# Editing a nanobody against PHLDB1

A tyrosine, one of a neighboring pair on a short strand, marks a site of strand and helix on human pleckstrin homology-like domain family B member 1 (PHLDB1).

Target sequence: SKVCRGYLVKMGGKIKSWKKRWFVFDRLKRTLSYYVDKHETKLKGVIYFQAIEEVYYDHLRSAAKKRFFRFTMVTESPNPALTFCVKTHDRLYYMVAPSAEAMRIWMDVIVTGAE

Starting nanobody: EVQLVESGGGLVQPGGSLRLSCAASGFTFDDYYMSWVRQAPGKGLEWIGRIYSGGSTSYNPSLKSLVTISRDNSKNTLYLQMNSLRAEDTATYYCARELYFKRTSPSGKTTYYMDVWGQGTTVTVSS

Every structure and binding outcome here is computed rather than measured. Residues are numbered sequentially along each chain, without an antibody scheme. All edits are made in the nanobody, and each design is compared with the current lead. At first that is the starting sequence, which has no reliably predicted position on the target.

1. Tyr100Val, Ser105Asp and Pro106Ser, all in the third binding loop (CDR3), are together predicted to be binding-neutral. Neither version settles convincingly on the target, so contacts cannot explain the result. The starting sequence remains the current lead.

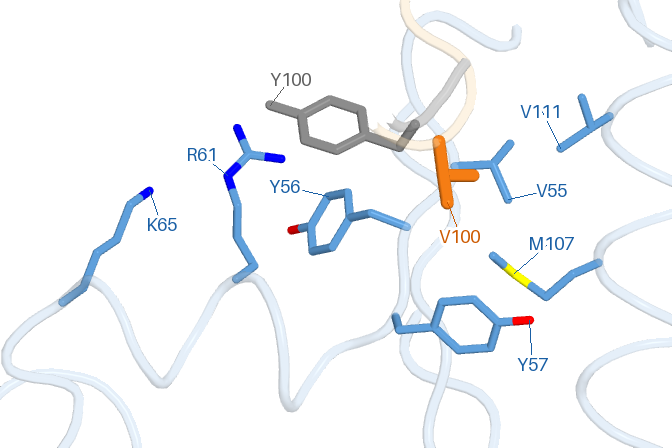
Tyr100Val, with the old side chain gray, the new one orange and target residues blue, including Val55, Tyr56, Tyr57 and Arg61. Only one of the repeated predictions is pictured each time, with dashes for its possible hydrogen bonds; the text follows the consensus of the predictions, so the two can differ.

2. The CDR3 variant with Phe101Leu, Ser105Asp and Pro106Ser seems, in the prediction, likely to bind less strongly than the current lead. It gives up an aromatic ring and a rigid proline while adding a charge, but its placement is too uncertain to suggest a cause. The edits are dropped.

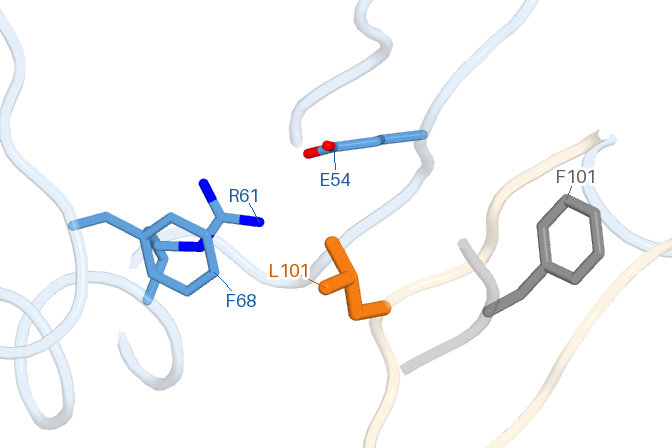
Phe101Leu, with the old binder laid onto the new pose, beside target Glu54, Arg61 and Phe68.

3. Predicted effect of Leu99Trp with Pro106Ser in CDR3: strongly affinity-enhancing. A well-defined complex emerges, with binder Trp99 resting against target Tyr56, Leu60, Arg61 and Ala64. Binder Ser106 makes no lasting contact, so the likelier contributor is the broad indole ring, which can span strand and helix. Both edits enter the current lead.

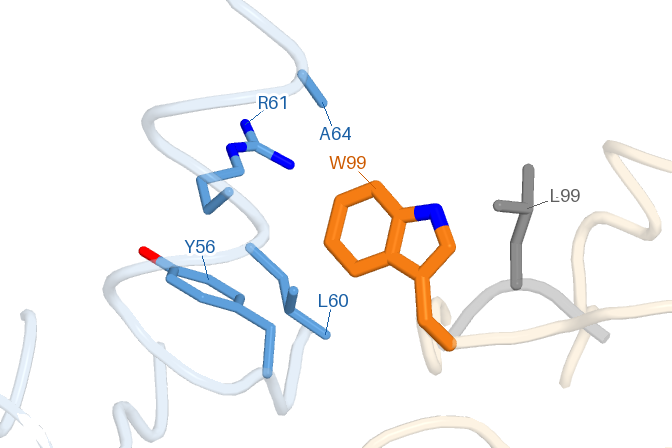
Leu99Trp with target Tyr56, Leu60, Arg61 and Ala64.

4. If Trp99Leu, Arg103Lys and Ser105Asp are introduced, the predicted verdict for binding is severe impairment. In the current lead, binder Arg103 hydrogen-bonds to the backbone of target Phe49, Ile52 and Ala114, while binder Ser105 has no steady partner. The variant loses its defined placement, plausibly for want of the tryptophan, and is set aside.

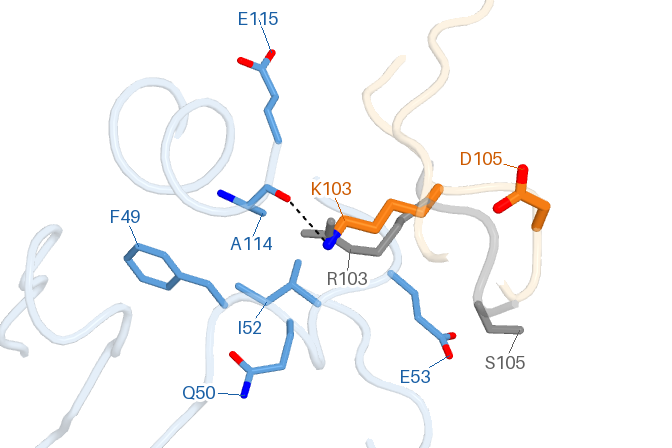
Arg103Lys and Ser105Asp with target residues including Phe49, Ile52, Glu53 and Ala114.

5. The variant with Asp31Ser, Trp99Leu and Ser105Asp is predicted to bind far worse. Binder Asp31, in CDR1, lies against target Tyr57 and His59, hydrogen-bonds to that histidine and forms a salt bridge with target Arg104. Serine cannot supply the charge, and with the indole also gone, no dependable complex appears. The current lead stays.

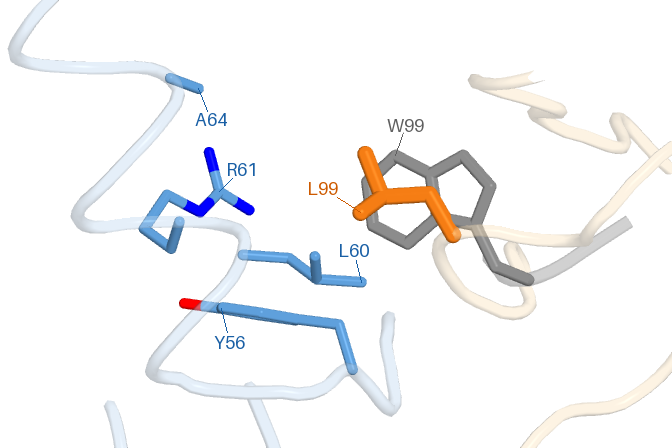
Trp99Leu with target Tyr56, Leu60, Arg61 and Ala64.

6. Trp99Ile with Ser105Asp is a large predicted loss for binding. Again the nanobody cannot be placed reliably. Isoleucine is hydrophobic but may be too small to cover the patch around target Tyr56 and Leu60. Because Ser105Asp accompanies every tryptophan replacement so far, their effects cannot be separated. Neither edit is kept.

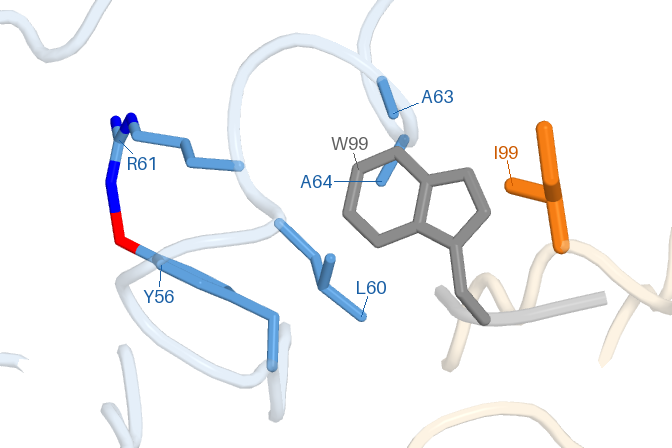
Trp99Ile with target Tyr56, Leu60, Arg61, Ala63 and Ala64.

7. It seems from the modelling that the variant with Trp99Leu, Lys102Val and Ser105Asp binds less strongly than the current lead. This complex stays defined and shows what leucine misses: of the tryptophan's target partners, only Leu60 remains. Binder residue 102 just grazes target Glu53 and Glu54 in either form. Despite some new packing elsewhere, binder Tyr100 also loses its hold on target Glu54. The design is discarded.

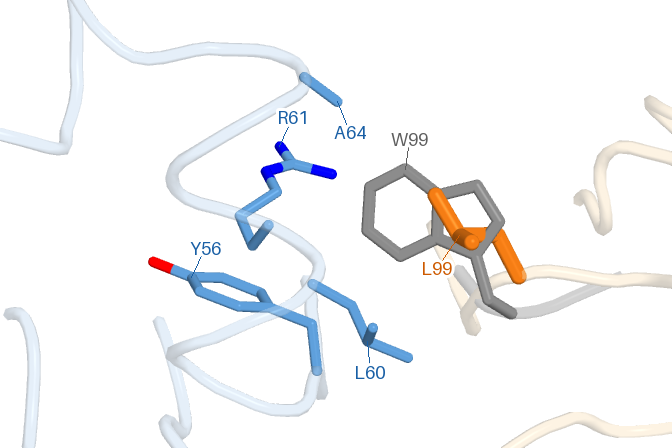
Trp99Leu beside target Tyr56, Leu60, Arg61 and Ala64.

8. Predicted effect of Ser56Arg, Trp99Leu and Ser105Asp: strongly affinity-reducing. Binder Ser56, in CDR2, hydrogen-bonds to target Asp108. Arginine could in principle pair with that acid, but the variant yields no trustworthy arrangement. Since the other two edits recur in poorly faring designs, this says little about arginine itself. The current lead is unchanged.

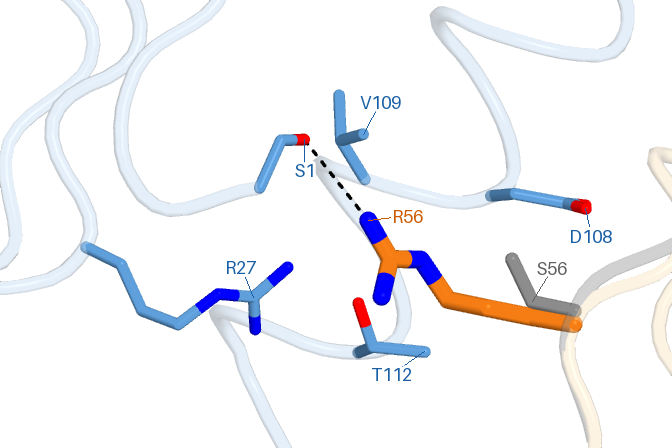
Ser56Arg with target residues including Arg27, Asp108 and Thr112.

9. If Tyr33Trp in CDR1 and Arg103Lys in CDR3 are introduced, the predicted verdict for binding is improvement. Where the tyrosine only brushes target Met107 and Val111, tryptophan lies against both and hydrogen-bonds to target Asp108. A larger ring with a hydrogen-bond donor appears to suit this partly nonpolar, partly acidic helix. Binder Lys103 keeps the bonds to the target backbone at Phe49, Glu53 and Ala114 but loses the one at Ile52. Both edits are carried forward.

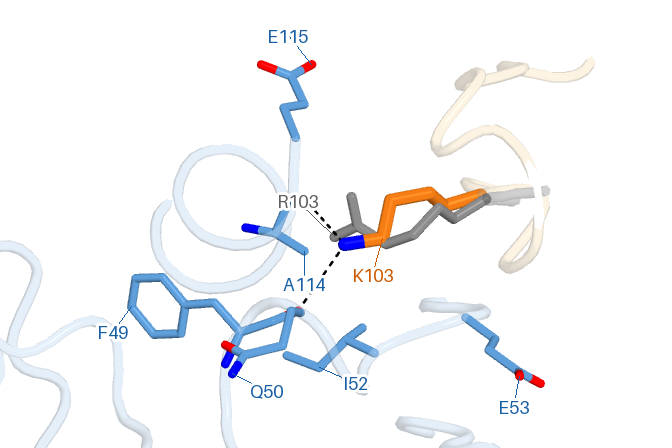
Arg103Lys with target residues including Phe49, Ile52, Glu53 and Ala114.

10. The variant with Asp31Leu, Gly54Arg, Tyr100Lys and Lys102Ile is predicted to bind better. Binder Leu31 trades the salt bridge to target Arg104 for nonpolar contact with target Ala100 and Met103. In CDR2, Arg54 keeps glycine's backbone bond to target Asp108 and adds packing against target Arg104 and Ile105. Binder Lys100 gives up target Arg61 but replaces a hydrogen bond to target Glu54 with a salt bridge, while binder Ile102 stays peripheral. Added packing and charge pairing may both contribute, and all four edits join the current lead.

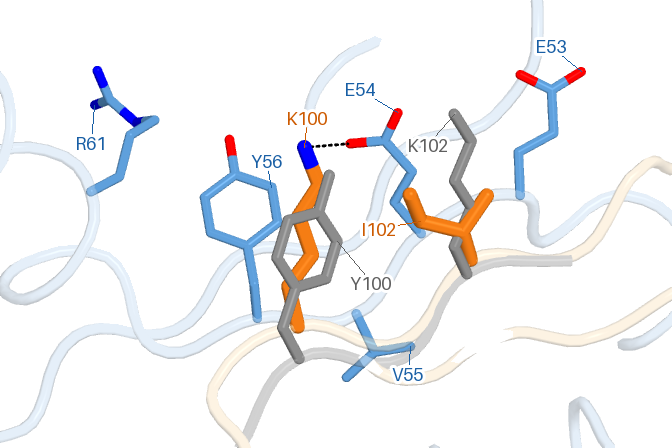
Tyr100Lys and Lys102Ile with target Glu53, Glu54, Val55, Tyr56 and Arg61.

11. Ser105Pro alone is a probable loss for predicted binding. Proline sits against target Glu53, which serine hardly reaches, but binder Ser53 loses a hydrogen bond to target Asp108. A stiffer CDR3 might shift the fit elsewhere, though that is tentative. The edit is not retained.

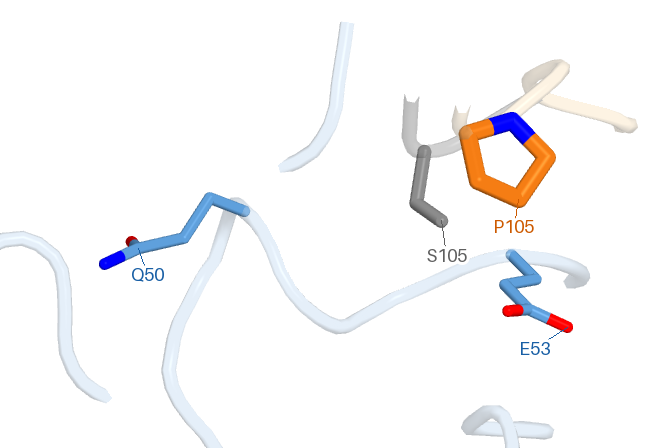
Ser105Pro with target Gln50 and Glu53.

12. The variant with Phe101Ile and Ser105Asn seems, as modelled, to bind much less strongly than the current lead. Binder Phe101 nestles among target Val55, Val111, Ala114 and Glu115. Isoleucine preserves the backbone bond to target Val55, but its packing shrinks to Val111. Binder Asn105 finds no steady partner, and some CDR1 and CDR2 contacts disappear. The ring probably fills a space between strand and helix that isoleucine cannot. Both edits are dropped.

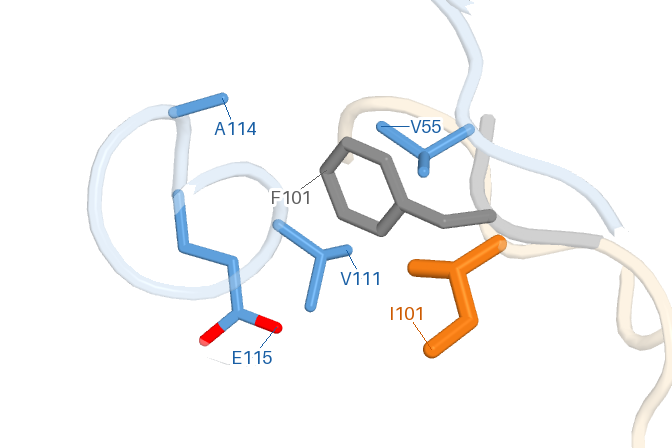
Phe101Ile with target Val55, Val111, Ala114 and Glu115.

13. Predicted effect of Trp99Ile with Ser105Pro: strongly affinity-reducing. Isoleucine retains the backbone bond to target Tyr57 and touches target Leu60 and Arg61, but no longer reaches Tyr56. The proline has no stable contact, and binder Asp30 loses its salt bridge to target Arg104. Ser105Pro alone is only a probable loss, so the comparison points to removal of the tryptophan as the main cost. The current lead stands.

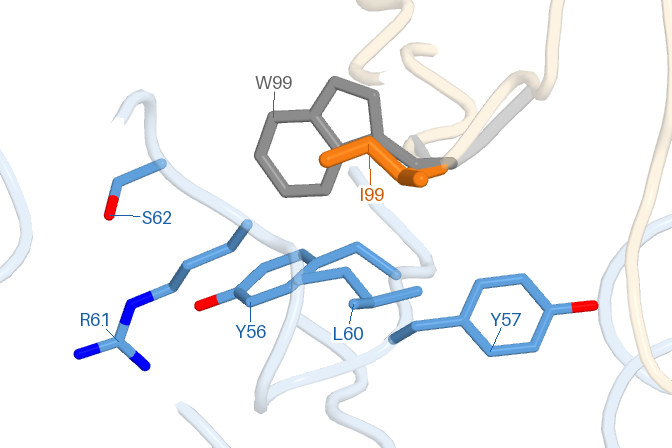
Trp99Ile with target Tyr56, Tyr57, Leu60, Arg61 and Ser62.

14. If Trp99Ile and Lys103Arg are introduced, the expected verdict for binding is impairment. Isoleucine now lies against target Tyr57, His59 and Leu60, missing Tyr56 and Arg61. Arginine restores the bond to the backbone of target Ile52 and leans on target Glu53, but this apparently does not make up for the missing indole. Neither edit is adopted.

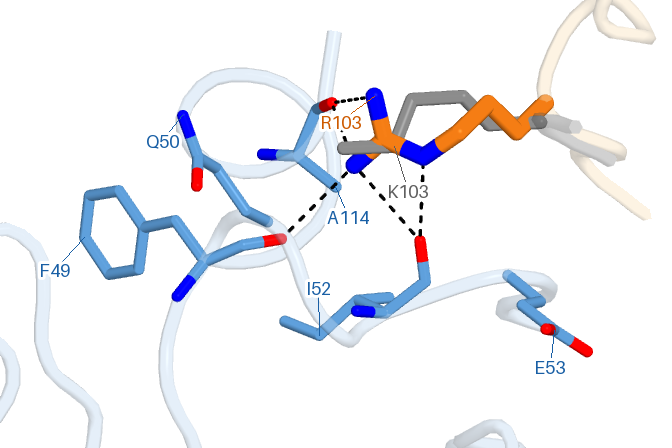
Lys103Arg with target Phe49, Gln50, Ile52, Glu53 and Ala114.

15. The CDR3 variant with Glu98Asp, Lys103Arg and Ser105Pro is predicted to bind about as well as the current lead. Either acid at binder position 98 only skims target Tyr57. The arginine adds a bond to the backbone of target Ile52, and the proline meets target Glu53. Extra contacts evidently need not improve a design, and the current lead is kept.

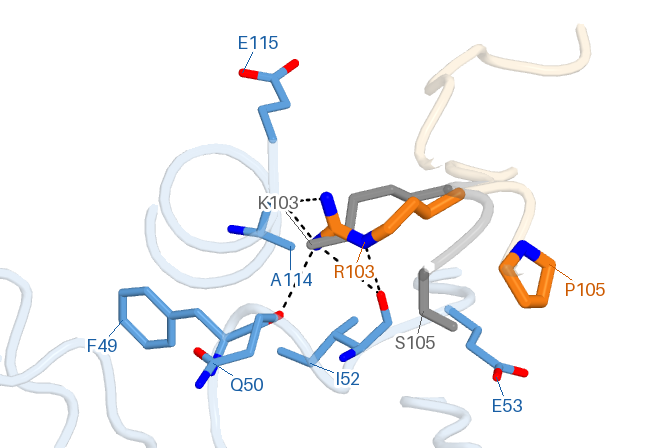
Lys103Arg and Ser105Pro with target residues including Phe49, Ile52, Glu53 and Ala114.

The best overall is design 10, predicted to bind far better than the start. It carries Asp31Leu, Tyr33Trp, Gly54Arg, Leu99Trp, Tyr100Lys, Lys102Ile, Arg103Lys and Pro106Ser.

Final sequence: EVQLVESGGGLVQPGGSLRLSCAASGFTFDLYWMSWVRQAPGKGLEWIGRIYSRGSTSYNPSLKSLVTISRDNSKNTLYLQMNSLRAEDTATYYCAREWKFIKTSSSGKTTYYMDVWGQGTTVTVSS

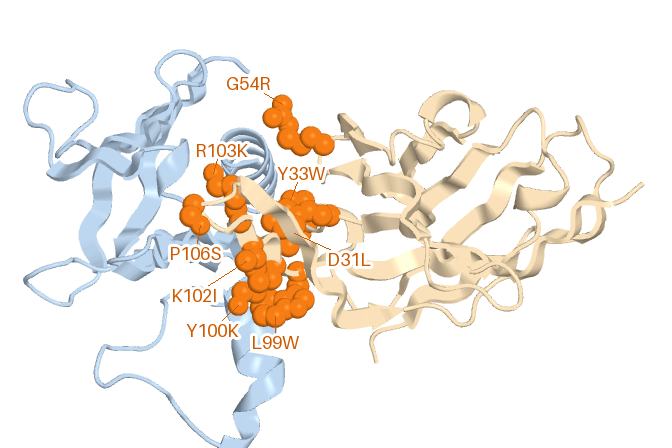
The final complex, with the target pale blue, the binder pale orange and side chains that differ from the start as orange spheres.

The predictions favor a CDR3 whose backbone, at positions 99, 101 and 103, pairs with the target strand at Tyr57, Val55 and Glu53. Large aromatic side chains appear to anchor this pairing: binder Trp99 against target Tyr56, Leu60 and Arg61, and binder Phe101 between target Val55 and the helix bearing Val111. Binder Lys100 complements target Glu54, and either lysine or arginine at binder position 103 can donate hydrogen bonds to the target backbone.

Along the target helix from Ala100 to Ala114, the favored binder offers nonpolar Leu31, aromatic Trp33 and the long side chain of Arg54, though each arrives with other edits and earns no individual credit. Polar partners complete the fit, with binder Asp30 meeting target Arg104, binder Ser53 meeting target Asp108, and binder Arg50, Tyr52 and Tyr112 meeting target Glu115.

The predictions disfavor designs with smaller aliphatic side chains at binder positions 99 or 101, even when the backbone bonds survive, and they offer no support for replacing binder Ser105.